Researcher: The target is the bacterial hydrogenase assembly protein HupF: MCLAIPAKVIELAQDMATVEVGGVHRRISTLMVPELELGDYVITHAGFALHKVQEDDALASLELLRELTEKVPQEGTGE

The starting antibody Fv, numbered sequentially along each chain, is: VH: QVQLQESGPGLVKPSETLSLTCTVSGSSVEDNMWHWVRQPPGKGLEGLGVIAPKGSTKYNSALMSRVTISKDNSKSQVSLKMSSLTAADTAVYYCARFNVLESPMVWGQGTTVTVSS VL: DIQMTQSPSSLSASLGDRVTISCSASQGDDLHLNWYQQKPDGTVKLLIYYASSLGSGVPSRFSGSGSGTDYTLTISSLQPEDIATYYCQQRLGAPATFGGGTKLEIK

Computed backbone of the complex, before any changes:
């Protein structure tokens, strides 16, 4: 199962950002999304931010992920 | 089929500005990242900079005061300008396409630039 | 800029030997690391992309591995056409940066 998990921008410097998902920090390039701001949510690939996602959509996606992990491991048979 | 062709003057005088053009066919200039890379005679490859789809640029920090990369989506062209040339800028110059989703990079054939004193 | 340190700078090996070349980055997590082959005539060919994926038409004797800041190119059995200079390249940081190169010769 492939899920595009939004990452939250927690630090910006020049053309790089630090993003966070579930406590895990990653450094990524912002060259493709120069308008990125602190607190934005992004989809990333291969070390680049690809595009911003709306905060409501990002939070919904993260809530879904949280619900799935809380109900698994024994009950994740539908996935 | 993606083809990249670099063009420009083969011989340039010191202190002048180099202007190179990369003409692209078979690929969208607008949707890709574009690199310029050079290789001086007998030396290794050196990245000069990149231009992203929305026009953001980033240059090699040792050269950033002298390098400008631009593009013209309608002409399918990516351009390099480098000012204040010296003999050390003699090299083969390549353009290269990078698509973040499709890796790997696609390279042009290269064009030789000689800076004569 | 992310600095790429490549070793060795030159290497002499016999046909059929297993050859390894190392590349280390000054920083970064899971770099999008490529390996290029530059033949003596100057042509540059992609060998490996994204650390371990084989480029189109590249013989299976070439392989790449590594993660984080440390990466390796391996030629499992050296062939005569493998005489070349090999470069690693990272693209996570902008601008993309290259290792200093490894010149491979056959004894």
């Amino acid at each position: 199962m492939c899920l595009a998990i939004p990452a939250k921008v927690i630090e910006l410097a020049q053309d790089m950002a630090t993003v966070e998902v579930g406590g895990v920090h990653r450094r990524i390039s912002t060259l493709m999304v120069p308008e990125l701001e602190l607190g934005d949510y992004v989809i990333t690939h291969a070390g680049f931010a690809l595009h911003k996602v709306q905060e409501d959509d990002a939070l919904a996606s993260l809530e879904l992920l949280r619900e799935l992990t809380e109900k698994v491991p024994q009950e994740g048979t539908g996935e | 089929q993606v083809q990249l062709q670099e063009s420009g003057p083969g011989l340039v005088k010191p202190s002048e500005t180099l202007s190179l053009t990369c003409t692209v066919s078979g690929s969208s200039v607008e949707d890709n990242m574009w690199h310029w890379v050079r290789q001086p005679p007998g030396k290794g490859l050196e990245g000069l900079g990149v231009i992203a789809p929305k026009g953001s640029t980033k240059y090699n920090s040792a050269l950033m005061s002298r390098v400008t990369i631009s593009k013209d989506n309608s002409k399918s062209q990516v351009s390099l300008k480098m000012s204040s040339l010296t003999a050390a800028d003699t090299a083969v110059y390549y353009c290269a396409r990078f698509n973040v989703l499709e890796s790997p990079m696609v390279w042009g054939q290269g064009t030789t630039v000689t800076v004569s004193s | 800029d992310i600095q790429m340190t490549q070793s060795p700078s030159s290497l002499s090996a016999s046909l059929g030997d297993r050859v390894t070349i190392s590349c280390s980055a000054s920083q970064g997590d899971d770099l999008h690391l490529n390996w290029y082959q530059q033949k003596p005539d100057g042509t540059v060919k992609l060998l490996i992309y994204y650390a371990s994926s084989l480029g189109s038409g590249v013989p299976s004797r070439f392989s790449g591995s590594g993660s984080g800041t440390d990466y390796t190119l391996t030629i499992s059995s050296l062939q005569p056409e493998d005489i070349a200079t090999y470069y690693c390249q990272q693209r996570l940081g902008a601008p993309a940066t290259f290792g200093g190169g490894t010149k491979l010769e056959i004894k």

Modeller: Target and binder are modelled together, so every structure and binding outcome here is a prediction, not a measurement.

Researcher: What does heavy F98L, in CDR-H3, do?

Modeller: It is predicted to be very harmful. Heavy F98 rests against target F48, and with leucine the complex cannot be modelled confidently. The smaller side chain probably cannot replace that aromatic pairing.

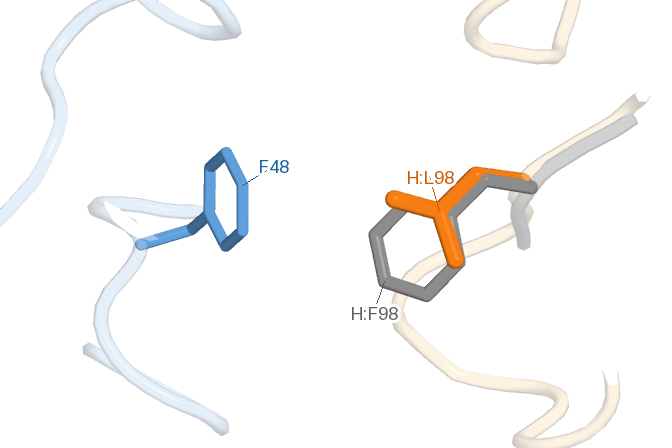
Heavy F98L near target F48, with the old side chain gray, the new one orange and target residues blue. The close-ups each come from a single predicted structure, whose polar contacts are dashed; the description keeps to bonds found in a majority of the models.

Researcher: And heavy M33G in CDR-H1 with heavy L101R in CDR-H3?

Modeller: Predicted affinity is lower. Heavy M33 covers target L31, M32 and F48, while heavy L101 meets target H45. The mutant's placement is uncertain, but glycine removes a hydrophobic side chain and arginine adds charge, and either could hurt.

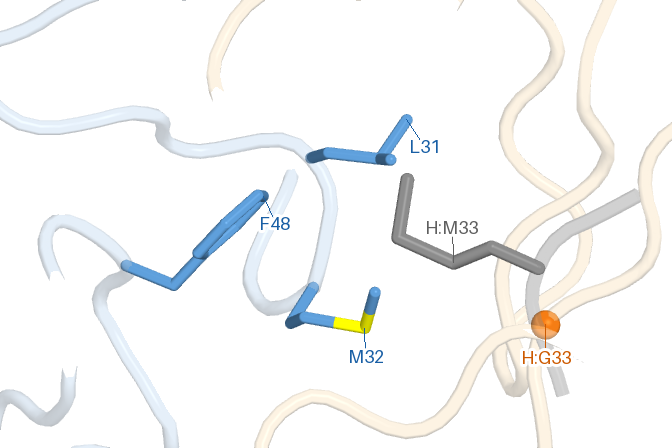
Heavy M33G beside target L31, M32 and F48.

Researcher: What about heavy V50E and K58E, both in CDR-H2?

Modeller: That mutant is predicted to bind far more weakly. Heavy V50 grazes target L31, and heavy K58 forms a salt bridge with target D15. No reliable arrangement emerges, perhaps because the glutamates would face a hydrophobic residue and a like charge.

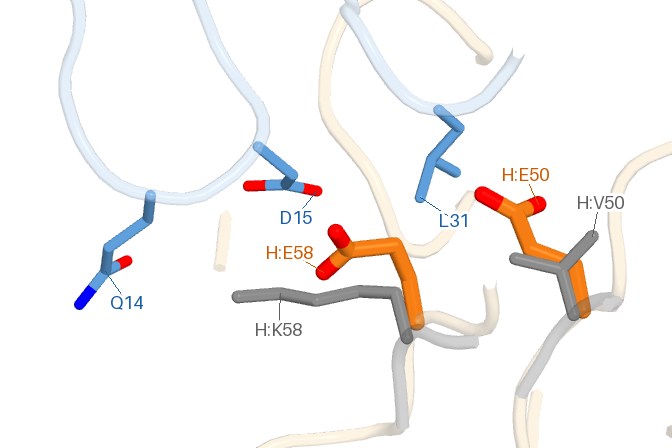
Heavy V50E and K58E, overlaid on the earlier pose, near target Q14, D15 and L31.

Researcher: Suppose we combine heavy K54R in CDR-H2, heavy L101F and light D30R in CDR-L1.

Modeller: Predicted affinity falls sharply. Heavy K54 lies against target P34 and pairs with target E35, heavy L101 meets target H45, and light D30 skims target R26. Added bulk or repulsion between arginines might matter, but without a dependable model no single change can be blamed.

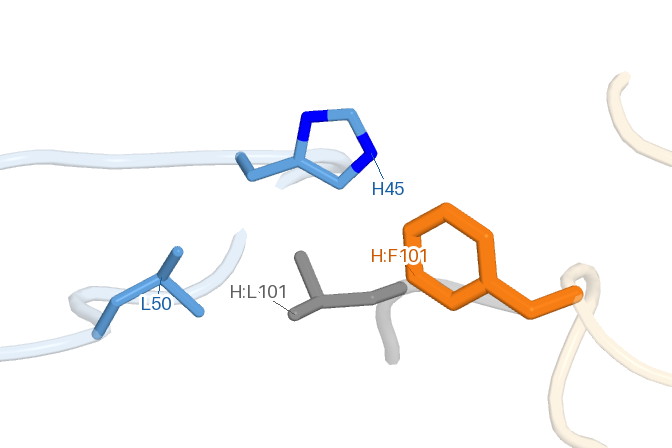
Heavy L101F, overlaid on the earlier pose, near target H45 and L50.

Researcher: How does light A94Y, in CDR-L3, fare?

Modeller: It is predicted to be harmful. The alanine only brushes target D15 and L31. With tyrosine the binder's position is unclear, possibly because the ring lacks room.

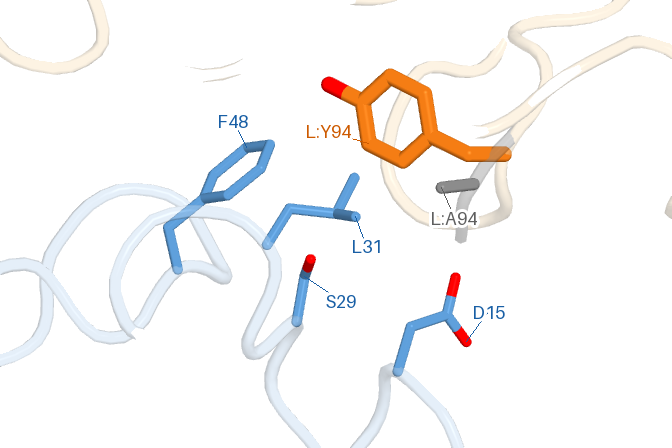
Light A94Y near target D15, S29, L31 and F48.

Researcher: What happens with heavy L101P?

Modeller: Binding is predicted to be much weaker. Leucine leans on target H45, whereas the proline mutant has no trustworthy placement. Proline shortens the side chain and restricts the backbone, which may suit this loop poorly.

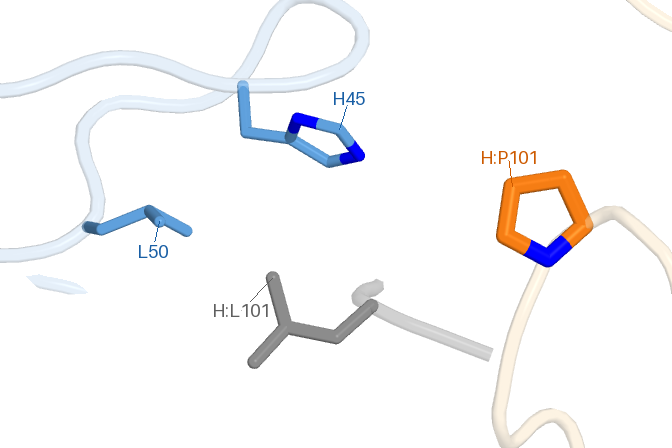
Heavy L101P, overlaid on the earlier pose, beside target H45 and L50.

Researcher: And heavy P53R in CDR-H2 with heavy V100I in CDR-H3?

Modeller: The pair is predicted to be very harmful. Heavy P53 sits on target M32, and heavy V100 nestles among target M32, H45, F48 and L50. The new arrangement is unresolved, though both larger residues could crowd this mostly hydrophobic patch.

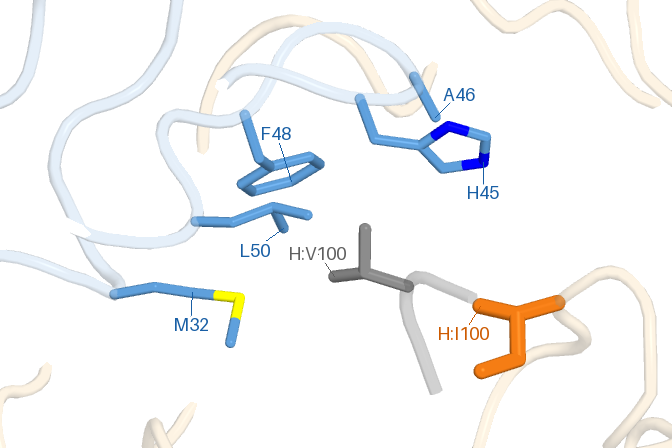
Heavy V100I, overlaid on the earlier pose, among target M32, H45, A46, F48 and L50.

Researcher: What about heavy S56A and T57W, in CDR-H2?

Modeller: Predicted affinity is higher. The serine hardly reaches target L31 and P34, while alanine settles against both. Tryptophan grazes target L31, where threonine has no lasting contact. Nonpolar side chains plausibly suit these nonpolar neighbours, though the credit cannot be divided. This becomes the best design so far, and both changes carry forward.

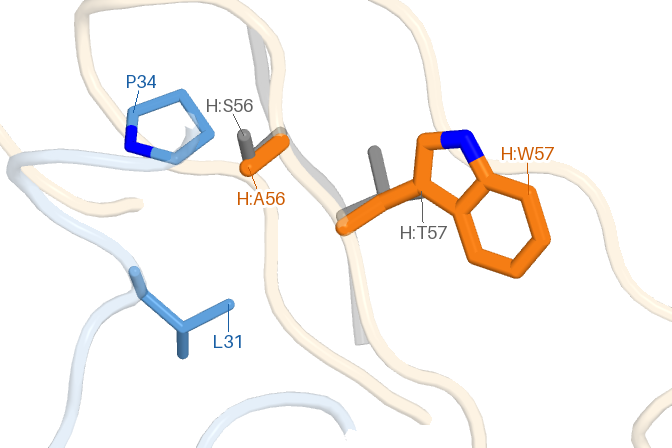
Heavy S56A and T57W beside target L31 and P34.

Researcher: From there, what do heavy P53E and light Y50R, in CDR-L2, do?

Modeller: The mutant is predicted to bind much more weakly. The proline contacts target M32 and the tyrosine covers target A46. Charges may fit these nonpolar spots badly, but the model is too uncertain to show how.

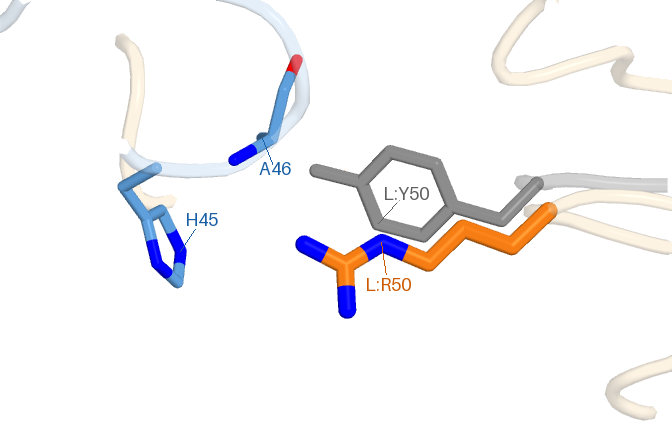
Light Y50R, overlaid on the earlier pose, near target H45 and A46.

Researcher: How about light G93Y, in CDR-L3?

Modeller: On this design it is predicted to be very harmful. The glycine just skims target M16, and the tyrosine mutant finds no convincing position. The contacts do not explain why.

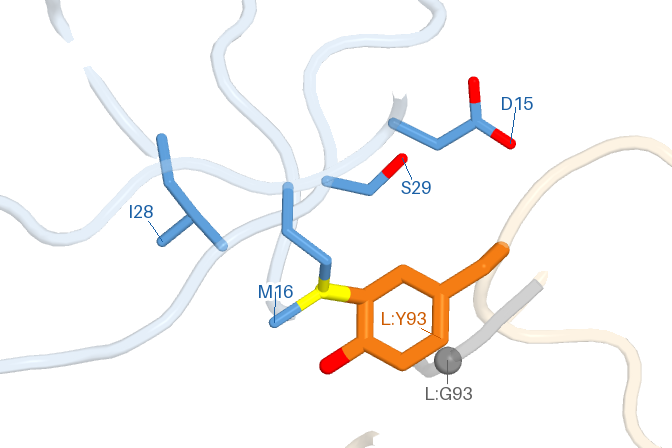
Light G93Y near target D15, M16, I28 and S29.

Researcher: And heavy P53I with heavy L101A?

Modeller: Predicted affinity is far lower. Isoleucine keeps proline's contact with target M32, but alanine no longer reaches target H45, and heavy A56 loses target L31. Light A94 gains a backbone hydrogen bond to target D15, which apparently cannot offset the lost packing.

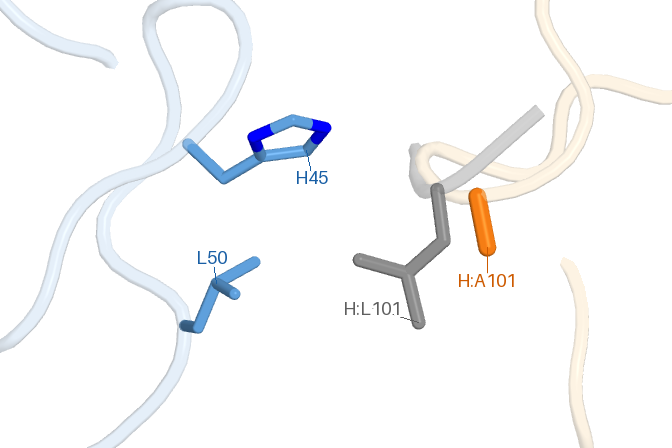
Heavy L101A near target H45 and L50.

Researcher: What comes of heavy K58F with heavy V100K?

Modeller: A large drop in affinity is predicted. Phenylalanine cannot keep the salt bridge to target D15, and lysine puts a charge where valine fits among target M32, H45, F48 and L50. Both are plausible causes, as the mutant's placement is unreliable.

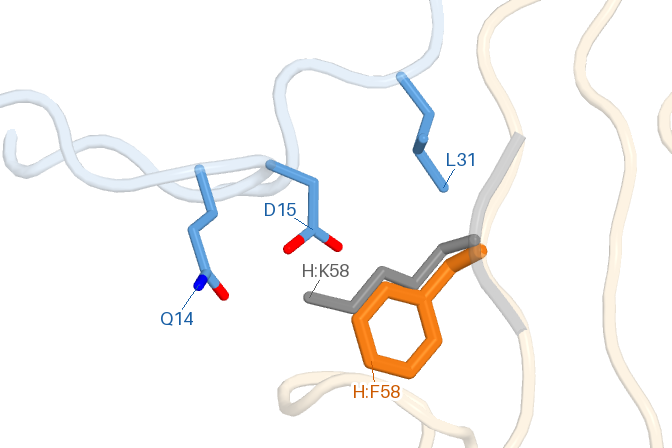
Heavy K58F, overlaid on the earlier pose, near target Q14, D15 and L31.

Researcher: What does light A94L do?

Modeller: It is predicted to bind more weakly. Alanine brushes target D15, while leucine presses against target L31, so an added contact need not help. With tyrosine also unfavorable, this position seems to prefer a small residue.

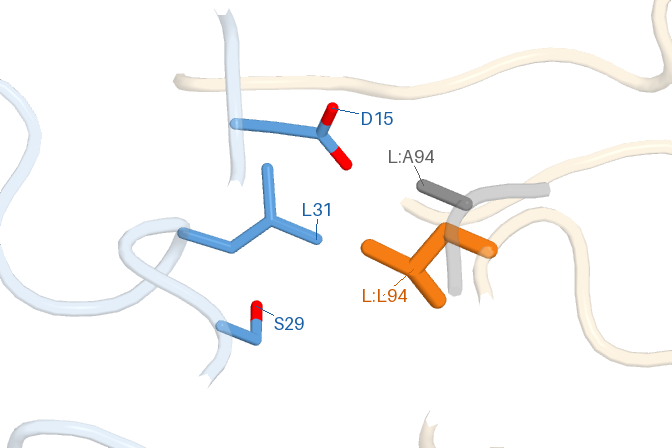
Light A94L near target D15, S29 and L31.

Researcher: And heavy V100F and L101P together with light L92F, in CDR-L3?

Modeller: The combination is predicted to be harmful. Heavy F100 keeps target H45 and L50 but loses M32 and F48, and heavy position 101 shifts from target H45 to A46. Light F92 keeps target G47 but loses M16. Heavy E102 gains a hydrogen bond to target H45, yet the reduced hydrophobic coverage probably matters more.

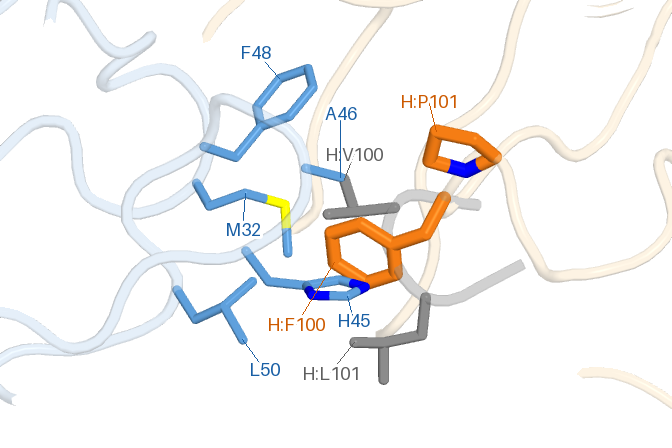
Heavy V100F and L101P among target M32, H45, A46, F48 and L50.

Researcher: How does light R91I, in CDR-L3, fare?

Modeller: It is predicted to bind more tightly. Both side chains only graze target F48, so direct contact explains little, though removing a charge beside that ring may help. Heavy V50 now rests on target L31, while heavy K58 loses its packing against target D15 but keeps the salt bridge. This is now the best design so far.

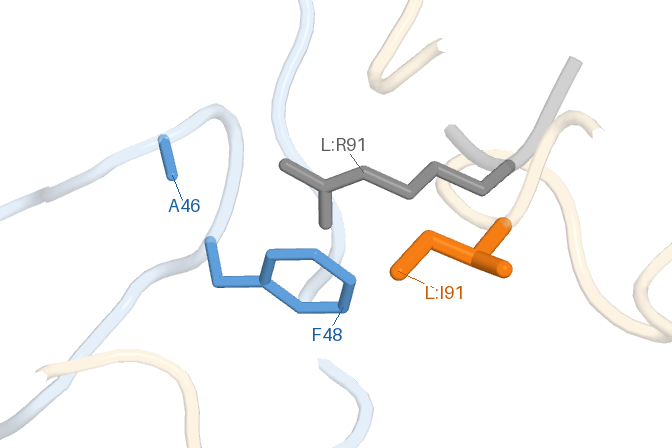
Light R91I near target A46 and F48.

Researcher: Building on that, what about heavy M33I, K54Y and W57L?

Modeller: They are predicted to be very harmful together. Heavy positions 33, 56 and 57 all lose target L31. Tyrosine gives up target P34 and the salt bridge to E35, merely brushing M32, and the bridge from heavy K58 to target D15 also goes. Light L92 gains target S29 and light A94 a backbone hydrogen bond to target D15, evidently too little in return.

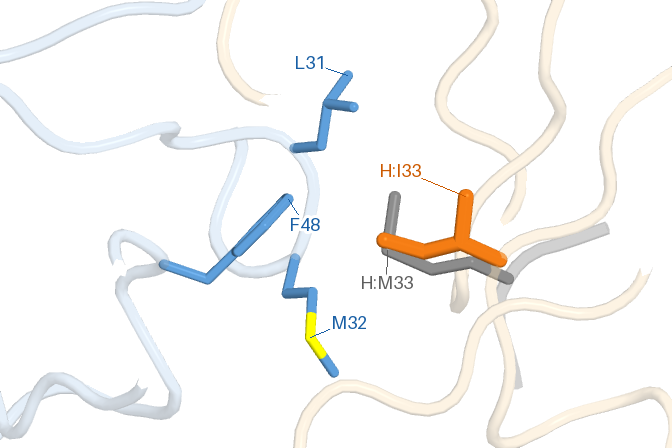
Heavy M33I beside target L31, M32 and F48.

Researcher: And heavy L101I alone?

Modeller: It is predicted to be harmless, with affinity about the same. Leucine here touches target H45 and L50, and isoleucine keeps only H45, which seems enough for a similar hydrophobic side chain. The best design so far keeps leucine.

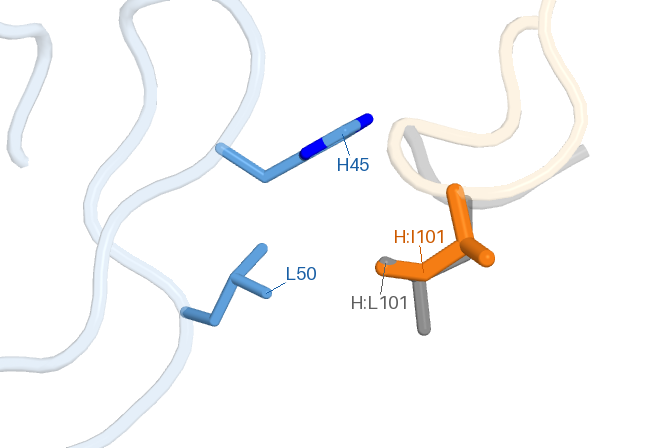
Heavy L101I near target H45 and L50.

Researcher: What if heavy L101I comes with light H32T, in CDR-L1, and light G93Y?

Modeller: That set is predicted to be helpful, and all of it is kept. Light T32 preserves histidine's hydrogen bond to the backbone of target A46 and adds packing against target F48. Light Y93 lies on target M16, which glycine here does not steadily touch, and light L92 gains target I28. Heavy I101 holds target H45 without L50, while heavy V50 loses target L31 and heavy V100 loses target M32.

Since light G93Y alone is predicted to be very harmful on an earlier design, its effect seems to depend on its surroundings, perhaps light T32 or I91. No change here earns the credit alone.

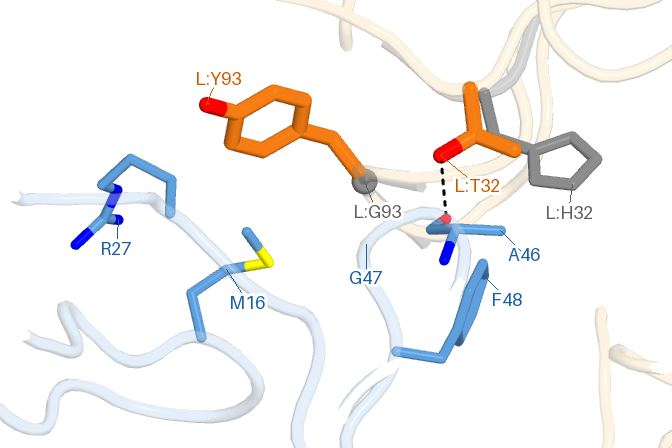
Light H32T and G93Y near target M16, R27, A46, G47 and F48.

Researcher: Which design is best overall?

Modeller: That last mutant, which is confidently modelled and predicted to bind far more tightly than the start. It carries heavy S56A, T57W and L101I with light H32T, R91I and G93Y: VH: QVQLQESGPGLVKPSETLSLTCTVSGSSVEDNMWHWVRQPPGKGLEGLGVIAPKGAWKYNSALMSRVTISKDNSKSQVSLKMSSLTAADTAVYYCARFNVIESPMVWGQGTTVTVSS VL: DIQMTQSPSSLSASLGDRVTISCSASQGDDLTLNWYQQKPDGTVKLLIYYASSLGSGVPSRFSGSGSGTDYTLTISSLQPEDIATYYCQQILYAPATFGGGTKLEIK

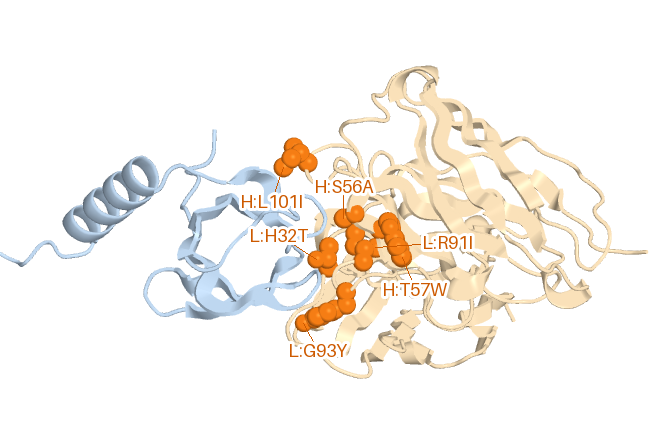
The whole final complex, with the target pale blue, the binder pale orange and side chains that differ from the start as orange spheres.

Researcher: So what does this target want from a binder?

Modeller: The predictions favor close, uncharged packing around target F48: an aromatic at heavy 98, methionine at heavy 33, compact valine at heavy 100, and light I91 and T32, the latter also hydrogen bonding to target A46. Target H45 suits leucine or isoleucine at heavy 101. Heavy A52, P53 and A56 cover target L31, M32 and P34 with small nonpolar side chains. Light Y50 covers target A46, and light L92 and, in the right setting, Y93 cover target M16.

They also favor lysines at heavy 54 and 58, facing target E35 and D15. They disfavor new charges against the hydrophobic patch, a smaller residue at heavy 98, proline at heavy 101 and bulk at light 94. Many of these preferences, including those for the lysines, come from combined changes and remain inferences.